# A nanobody loop between a strand and a helix

An exposed β-strand edge offers hydrogen bonds to almost any extended chain, while a neighboring helix offers nonpolar surface to side chains of suitable shape. A loop lying between them has to satisfy both without stranding polar groups away from water. This was the problem posed by a TonB C-terminal domain-containing protein from Rubricoccus marinus. All structures and binding outcomes described here were computed, not measured.

Target sequence: MAPVDPRDQPLADWNAVADSVGYPELARRARIEATVPATVRLDARGRAARVEVSSASAIHVMLRDAAEDGLKSAVYEPAQRGTNPFAGDVDVVVIFRSRLCGTPVRF

Starting nanobody sequence: QVKLEESGGGSVQTGGSLRLTCAASGRTSSTDYMGWFRQAPGKEREFVSGIDLGFGRAGYADSVKGRFTISRDNAKNTVDLQMNSLKPEDTAIYYCAAIVTTDTDGVEIRVIYWGQGTQVTVSS

Computed backbone of the complex, before any changes:
């Protein structure tokens, strides 16, 4: 796998990207968890031209699909060299952890 | 956006030492870990060493344990890799990496940002 040029690494509001992924409710209730490595290939406009998610057998298809679909639909800021937007790749890991509602943040 | 700049690479003879420095700038407050990877010609990029920026726990690839030491300076936003007892097999481009972590109610994203790399050449 070719190394990612650091000048080609796009930016994003990663909390918004995580919201775009979302934890499928059936998977959450069943306490299905996963760690999903992925690479997002962005065009110069900041849209996901291709999303490559890990095919590891331990990843439940519901979560693999959620990661892939969410990463494809998210909004990114393209990488830039000076004022010129540039197509580029970003390596991410999407982690689904079954957490109960009512953590210290909410009741 | 985290910017990473590596320095300290160069050429050295077998048994020599080098110290690499990675300086982080930009939005560094979300960065949980920094580390070093390397890529030799014709090989895949491999993990070398990393350090937790909170508690300072360090990790090393087996091939460098006992020879390399990673350290951090949170005031300067730098991470150093002290490389001793260098071998020709250590010849590679060394990349600094930073991991930015977010967490949104059950979904966590970890993003890896890379430096441009610094060449280390160890001659016989």
């Amino acid at each position: 796998m070719a190394p990612v040029d650091p000048r080609d690494q796009p930016l994003a509001d990663w909390n918004a990207v995580a919201d775009s992924v979302g934890y499928p409710e059936l998977a959450r209730r069943a306490r299905i968890e996963a760690t999903v490595p992925a690479t997002v290939r962005l065009d110069a406009r900041g849209r996901a031209a291709r999303v490559e998610v890990s095919s590891a057998s331990a990843i439940h298809v519901m979560l693999r699909d959620a990661a892939e679909d969410g990463l494809k639909s998210a909004v990114y800021e393209p990488a830039q060299r000076g004022t010129n937007p540039f197509a580029g790749d970003v390596d991410v890991v999407v982690i689904f952890r079954s957490r109960l509602c009512g953590t210290p943040v909410r009741f | 956006q985290v910017k990473l700049e590596e320095s300290g690479g160069g050429s050295v003879q077998t048994g020599g030492s080098l110290r690499l420095t990675c300086a982080a700038s930009g939005r560094t407050s979300s960065t949980d870990y920094m580390g070093w990877f390397r890529q030799a010609p014709g090989k895949e990029r491999e993990f070398v060493s990393g350090i937790d920026l909170g508690f300072g726990r360090a990790g090393y690839a087996d091939s460098v344990k006992g020879r390399f030491t990673i350290s951090r300076d949170n005031a300067k936003n730098t991470v150093d890799l002290q490389m001793n007892s260098l071998k020709p097999e250590d010849t590679a481009i060394y990349y600094c990496a930073a991991i930015v972590t977010t967490d949104t109610d059950g979904v966590e994203i970890r993003v890896i940002y890379w430096g441009q790399g610094t060449q280390v050449t160890v001659s016989s």

Numbering runs sequentially along each chain, not by an antibody scheme. In the starting model, the binder's third complementarity-determining loop (CDR3) paired its backbone, through Gly106, Glu108, Arg110 and Ile112, with the target's Arg97, Ile95, Val93 and Asp91, respectively. The intervening side chains reached toward the target's helical stretch around Trp14 and Ala18. Each mutant was made from the running best and compared with it.

## The CDR3 strand

For D103Q with E108F, the predicted verdict on binding was neutral. The binder's Asp103 had formed a salt bridge with target Arg99, whereas glutamine only grazed target Asn15. Phe108 kept the backbone bond to target Ile95 and lay against both that residue and Arg97, with which glutamate had made a salt bridge. Either these exposed ion pairs were worth little or new nonpolar contact made up for them. The starting design remained the running best.

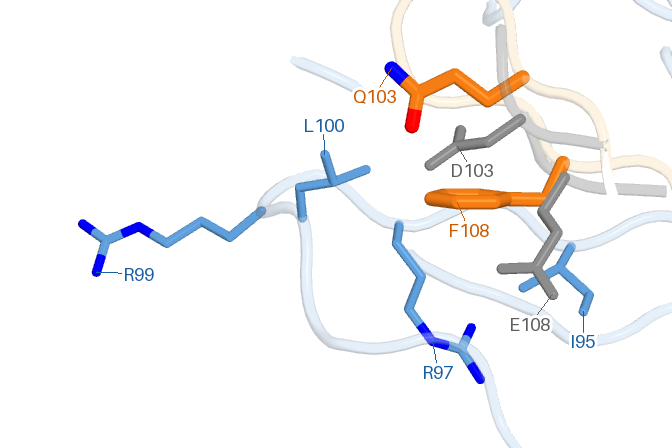
E108F and D103Q near target Ile95, Arg97 and Arg99, with old side chains in gray, new ones in orange and target residues in blue. Throughout, dashed lines are the polar contacts of just the one model drawn; the description keeps to bonds found in a majority of the models.

The I109G and I112Y substitutions together greatly reduced predicted affinity. The binder's Ile109 had bridged helix and strand, touching target Val17, Ala18 and Val92, while Ile112 had bonded to the backbone of target Asp91. The mutant could not be placed on the target reliably and was dropped. Glycine removes a hydrophobic side chain and loosens a strand, which made it a plausible cause, but the tyrosine may have contributed.

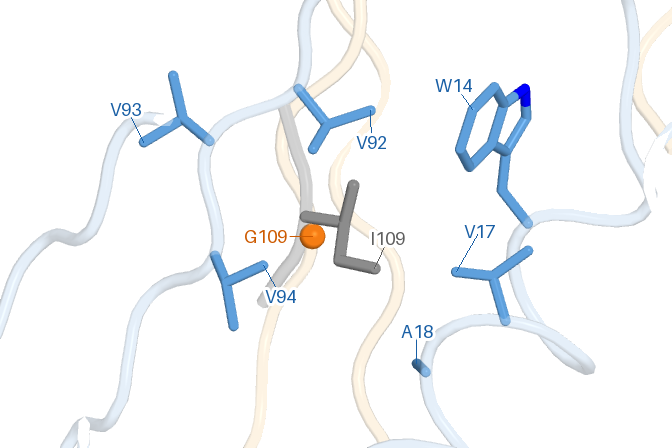
I109G beside target Trp14, Val17, Ala18 and Val92.

Computed binding for I109L with V111P was essentially unaltered. The binder's Leu109 retained isoleucine's partners and also reached target Trp14, Leu71 and Val94, while Pro111 touched Trp14 as valine had. The nanobody shifted, gaining contact with target Phe107 but loosening its packing at target Gly22 and Ile95. Gains and losses may have canceled, and neither mutation was kept.

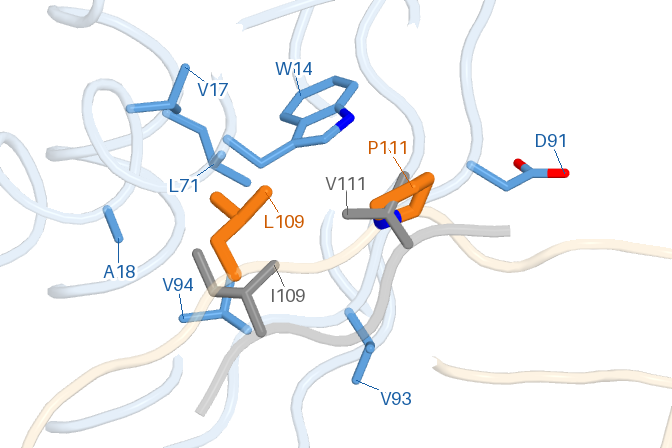
I109L and V111P among target Trp14, Val17, Ala18, Leu71 and Val94.

## The face of the helix

The predicted effect of T102V on binding was favorable. Threonine and valine at this binder position both rested against target Trp14 and Asn15, so no new partner explained the gain. The two are similar in shape, but valine has a methyl where threonine has a hydroxyl. That hydroxyl had made no hydrogen bond to the target, and a methyl was probably cheaper to bury beside an indole ring. This mutant became the running best.

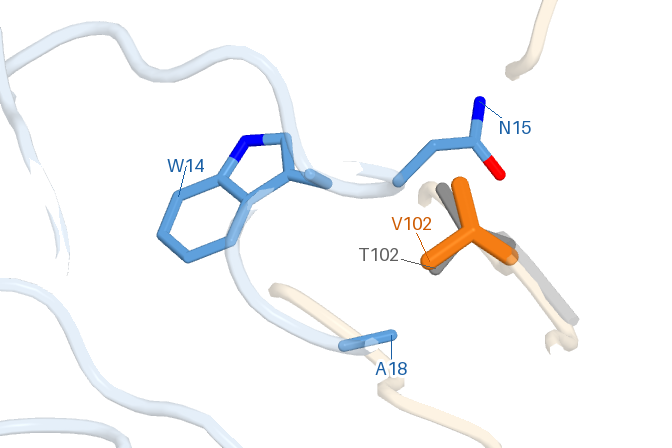
T102V against target Trp14, Asn15 and Ala18.

Introducing T104R and V107W brought a predicted improvement in binding. The binder's Thr104 had only skimmed the helix. Arginine hydrogen-bonded to the side chain and backbone of target Asn15, lay against Ala18 and formed a salt bridge with Asp19. The binder's Trp107 kept valine's contacts with target Val21, Gly22 and Phe96, gave up Tyr23, and added a hydrogen bond to the Ala18 backbone, presumably through its indole NH.

Nearby, the binder's Val102 gained contact with target Ala18, while its Asp103 lost the salt bridge to target Arg99. Both new side chains supplied hydrogen-bond donors to the helix, and this mutant alone could not divide the credit between them. Both were carried forward.

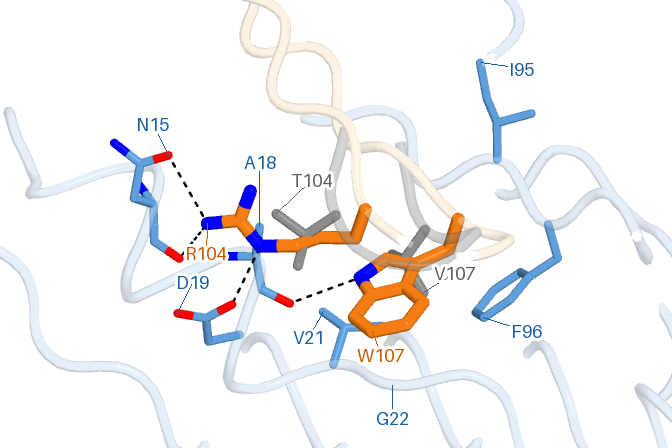
V107W and T104R with target Asn15, Ala18, Asp19, Val21, Gly22 and Phe96.

For V102G with I109A, the computed verdict was strongly unfavorable. The binder's Val102 had covered target Trp14, Asn15 and Ala18, and its Ile109 had touched Trp14, Val17, Ala18, Val92 and Val94. With both cut back, no dependable docking arrangement emerged. The pair had probably stripped out much of the interface's hydrophobic core, though their separate costs were unknown. The running best stood.

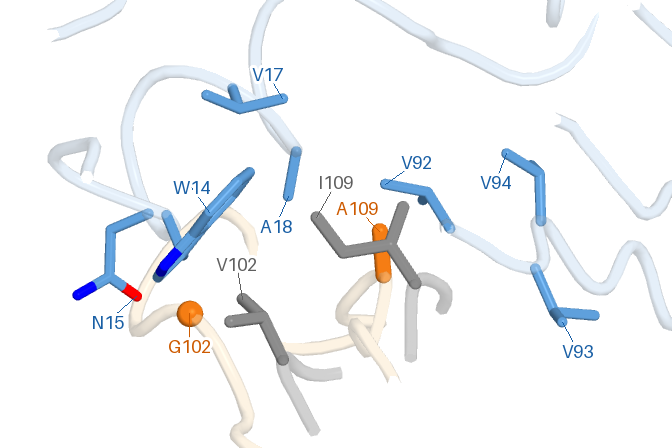
I109A and V102G, with the mutant laid onto the earlier design's pose, beside target Trp14, Asn15, Val17, Ala18 and Val94.

The W107M substitution reduced predicted affinity. Methionine still reached target Val21, Gly22 and Phe96, and also touched Ala18 and Val94, but its side chain could not donate a hydrogen bond to the Ala18 backbone. The binder's Val102 also lost touch with that alanine. Flexible nonpolar contact apparently could not replace a rigid ring bearing a donor, and tryptophan was retained.

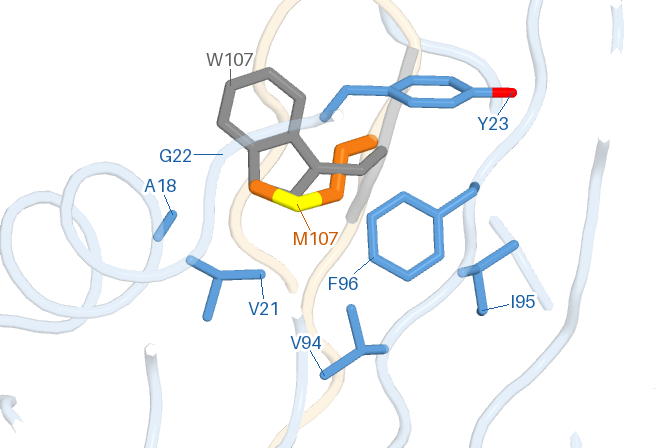
W107M among target Ala18, Val21, Gly22, Val94 and Phe96.

Weaker binding was computed for W107I. Isoleucine contacted target Val21, Gly22, Tyr23 and Phe96 without bonding to Ala18. The binder's Val102 again lost its Ala18 contact, and Arg104 lost its hydrogen bonds to target Asn15. This suggested that the tryptophan, which stayed, also helped seat neighboring residues against the helix.

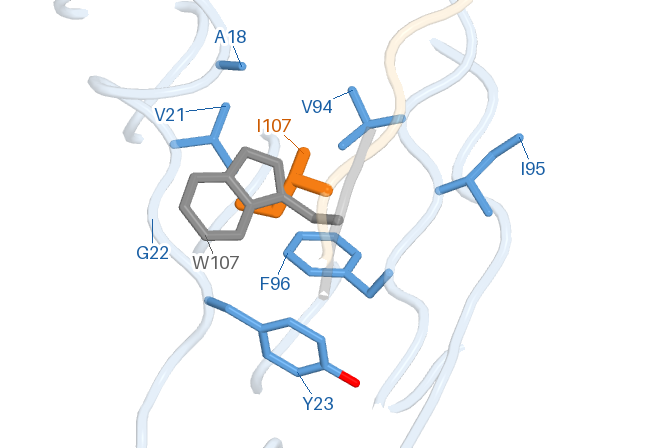
W107I beside target Ala18, Val21, Gly22, Tyr23 and Phe96.

## The base of CDR3 and its surroundings

The predicted effect of I112W was unfavorable. Both residues made the same backbone hydrogen bond with target Asp91, and the larger ring found no additional partner, so the contacts did not explain the decline. Isoleucine's β-branched shape may simply have suited an extended strand better. It was kept.

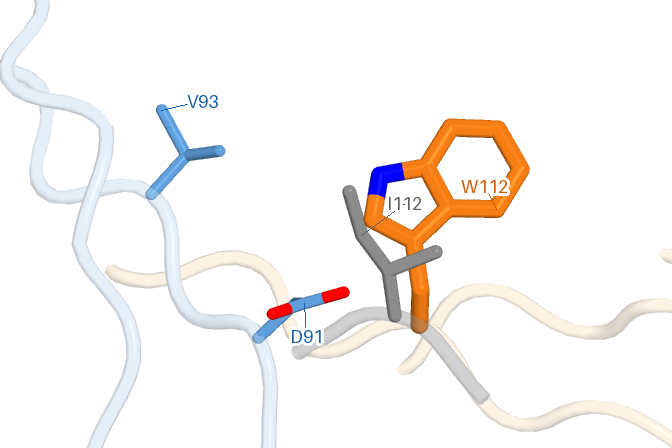
I112W near target Asp91 and Val93.

Introducing D52Q produced no appreciable shift in predicted binding. Asp52, in the binder's CDR2, had formed a salt bridge with target Arg106, and glutamine made no persistent contact. An ion pair at the rim competes with water, which may be why losing it cost so little. The running best was unchanged.

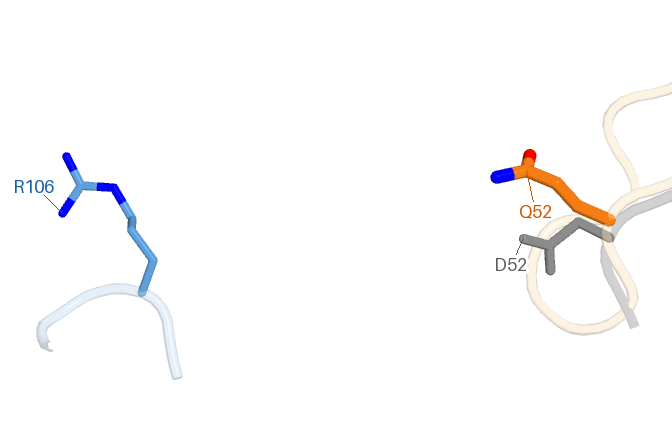
D52Q and target Arg106.

For Y113E, the modelled verdict on binding was unfavorable. The binder's Tyr113 had lain against target Gln9 and hydrogen-bonded to Trp14 and the Pro10 backbone. Glutamate preserved only the Trp14 bond. The nanobody moved, and its Ile112 and Trp114 lost their hydrogen bonds to target Asp91. The aromatic ring seemed to brace this end of the strand pairing in a way a flexible carboxylate could not, and tyrosine stayed.

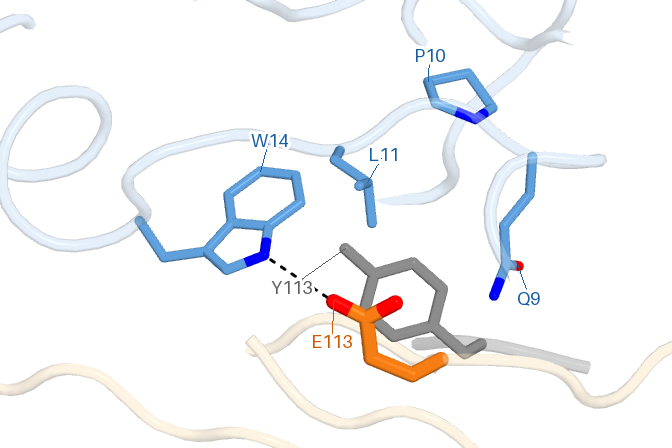
Y113E with target Gln9, Pro10, Leu11 and Trp14.

## The CDR3 tip and the rim

The V102T and G106H substitutions together lowered predicted affinity. The binder's Thr102 kept valine's partners but restored the hydroxyl. His106 preserved glycine's backbone bond with target Arg97, touched Tyr23 and bonded to the Ser98 backbone. Meanwhile, the binder's Arg104 lost contact with target Ala18, and Asp105 lost its backbone bond to target Arg28. The earlier result at position 102 made threonine a suspect, but histidine might also have disturbed the turn. Neither was adopted.

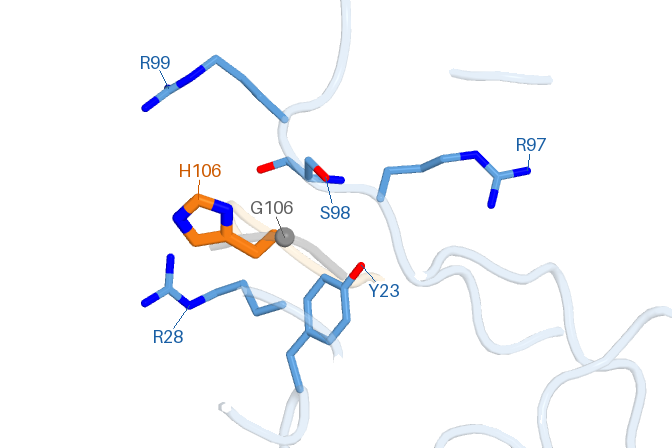
G106H near target Tyr23, Arg28, Arg97 and Ser98.

Computed binding for E108A was about the same. Alanine gave up glutamate's side-chain contact with target Ile95 but maintained the backbone hydrogen bond to it. Together with the earlier phenylalanine mutant, this suggested that binder position 108 contributed mainly through its main chain. Glutamate remained in the running best.

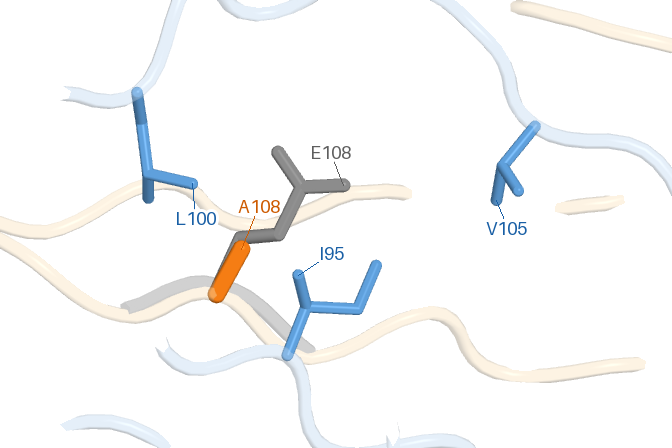
E108A beside target Ile95, Leu100 and Val105.

The predicted effect of W107L on binding was unfavorable. Leucine touched target Ala18, Val21, Gly22 and Phe96 but offered no side-chain hydrogen bond. The binder's Val102 lost contact with target Asn15 and Ala18, and its Ile109 with Val94. As with methionine and isoleucine, covering the patch was apparently not enough, and the mutation was discarded.

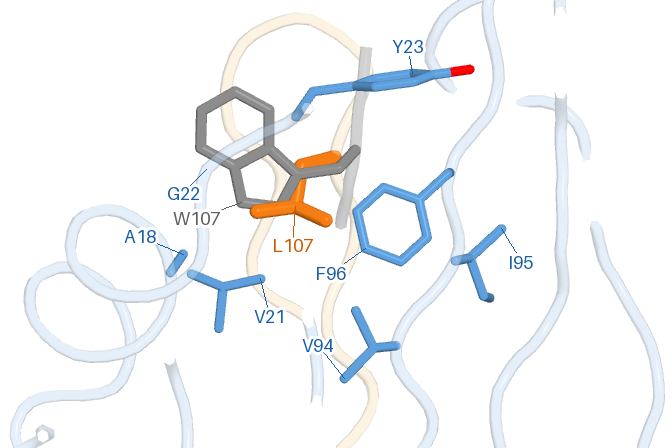
W107L among target Ala18, Val21, Gly22 and Phe96.

Introducing D32E led to a predicted decline in binding. Neither aspartate nor glutamate at this position in the binder's CDR1 touched the target consistently, so the contacts offered no explanation. Aspartate was retained.

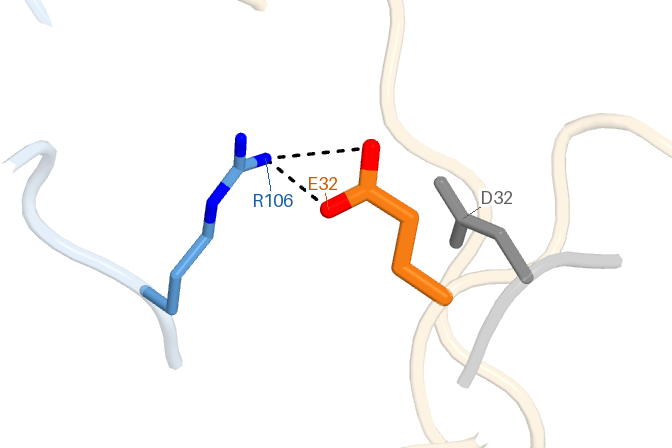
D32E with target Arg106.

## Between helix and strand

For V111A, the predicted verdict was favorable. Alanine still touched target Trp14, as valine had. The binder's Val100 now reached Trp14 too, and its Tyr113 met target Val90, although Ile109 lost contact with target Val94. A smaller side chain may have let its neighbors settle closer around the target's indole. This mutant became the running best.

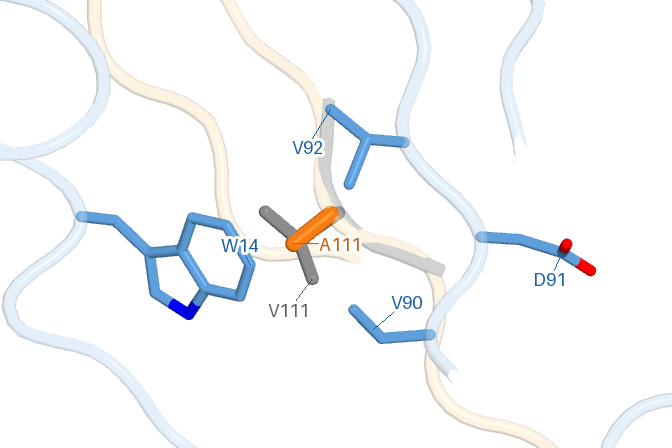
V111A beside target Trp14, Val90, Asp91 and Val92.

The W107V substitution reduced predicted affinity. Valine touched target Val21, Gly22, Tyr23 and Phe96, as at the start, but the hydrogen bond to Ala18 vanished. As with isoleucine, the binder's Val102 left target Ala18 and Arg104 lost its bonds to target Asn15. Because arginine was still present, this reversal showed that tryptophan mattered to the prediction in its own right. It was retained.

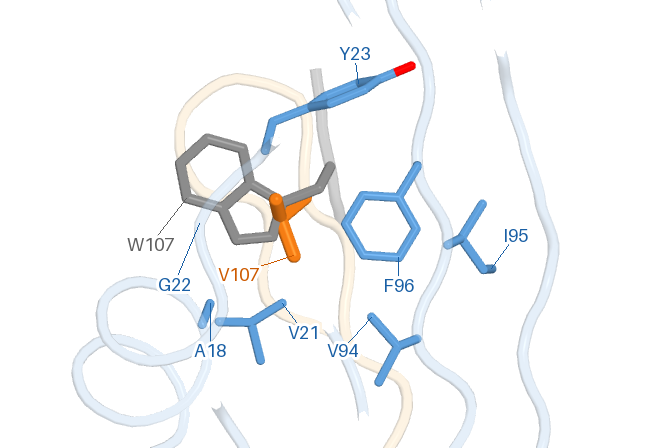
W107V near target Ala18, Val21, Gly22, Tyr23 and Phe96.

Binding computed for R110K was essentially unaltered. Lysine kept the backbone bond with target Val93 and the contact with Ile95. It no longer sat close to the like charge of target Arg97, and it touched target Val105 and Phe107, bonding to the backbone of the former. These seemingly helpful changes brought no clear gain, and arginine stayed.

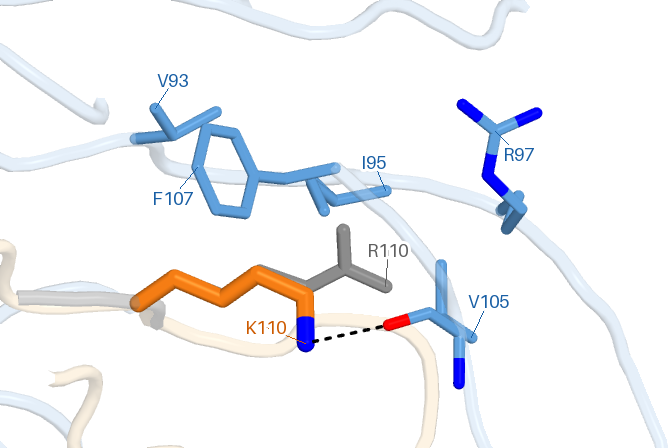
R110K with target Val93, Ile95, Arg97, Val105 and Phe107.

## The interface as a whole

The best design overall carried T102V, T104R, V107W and V111A. Its predicted binding was far better than that of the starting nanobody, and its interface was modelled with confidence.

Final nanobody sequence: QVKLEESGGGSVQTGGSLRLTCAASGRTSSTDYMGWFRQAPGKEREFVSGIDLGFGRAGYADSVKGRFTISRDNAKNTVDLQMNSLKPEDTAIYYCAAIVTVDRDGWEIRAIYWGQGTQVTVSS

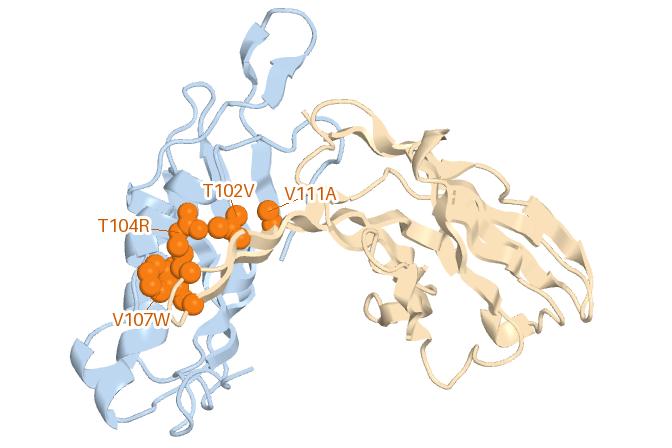
The whole final complex, with the target in pale blue, the binder in pale orange and the side chains that differ from the start as orange spheres.

The predictions favored a CDR3 whose backbone, at positions 106, 108, 110 and 112, paired with the target from Arg97 to Asp91. The side chain could vary at 108, and lysine served as well as arginine at 110, but isoleucine was preferred to tryptophan at 112.

Toward the helix, the models favored nonpolar valine at binder position 102, a substantial aliphatic residue at 109, and a small alanine at 111 beside target Trp14. Tryptophan at 107 outperformed every aliphatic alternative tried, probably by combining a broad ring with a hydrogen bond to the target's Ala18 backbone. The binder's Arg104 complemented target Asn15 and Asp19, although its benefit was never isolated, and Tyr113 appeared to secure the base of the loop.

The predictions argued against an unpaired hydroxyl at 102, a carboxylate in place of the ring at 113, and the unexplained D32E change. Above all, they argued against hollowing out the nonpolar core, since both mutants that shortened Ile109, each alongside another mutation, lost a reliable fit. Salt bridges to the target's outlying arginines appeared dispensable by comparison.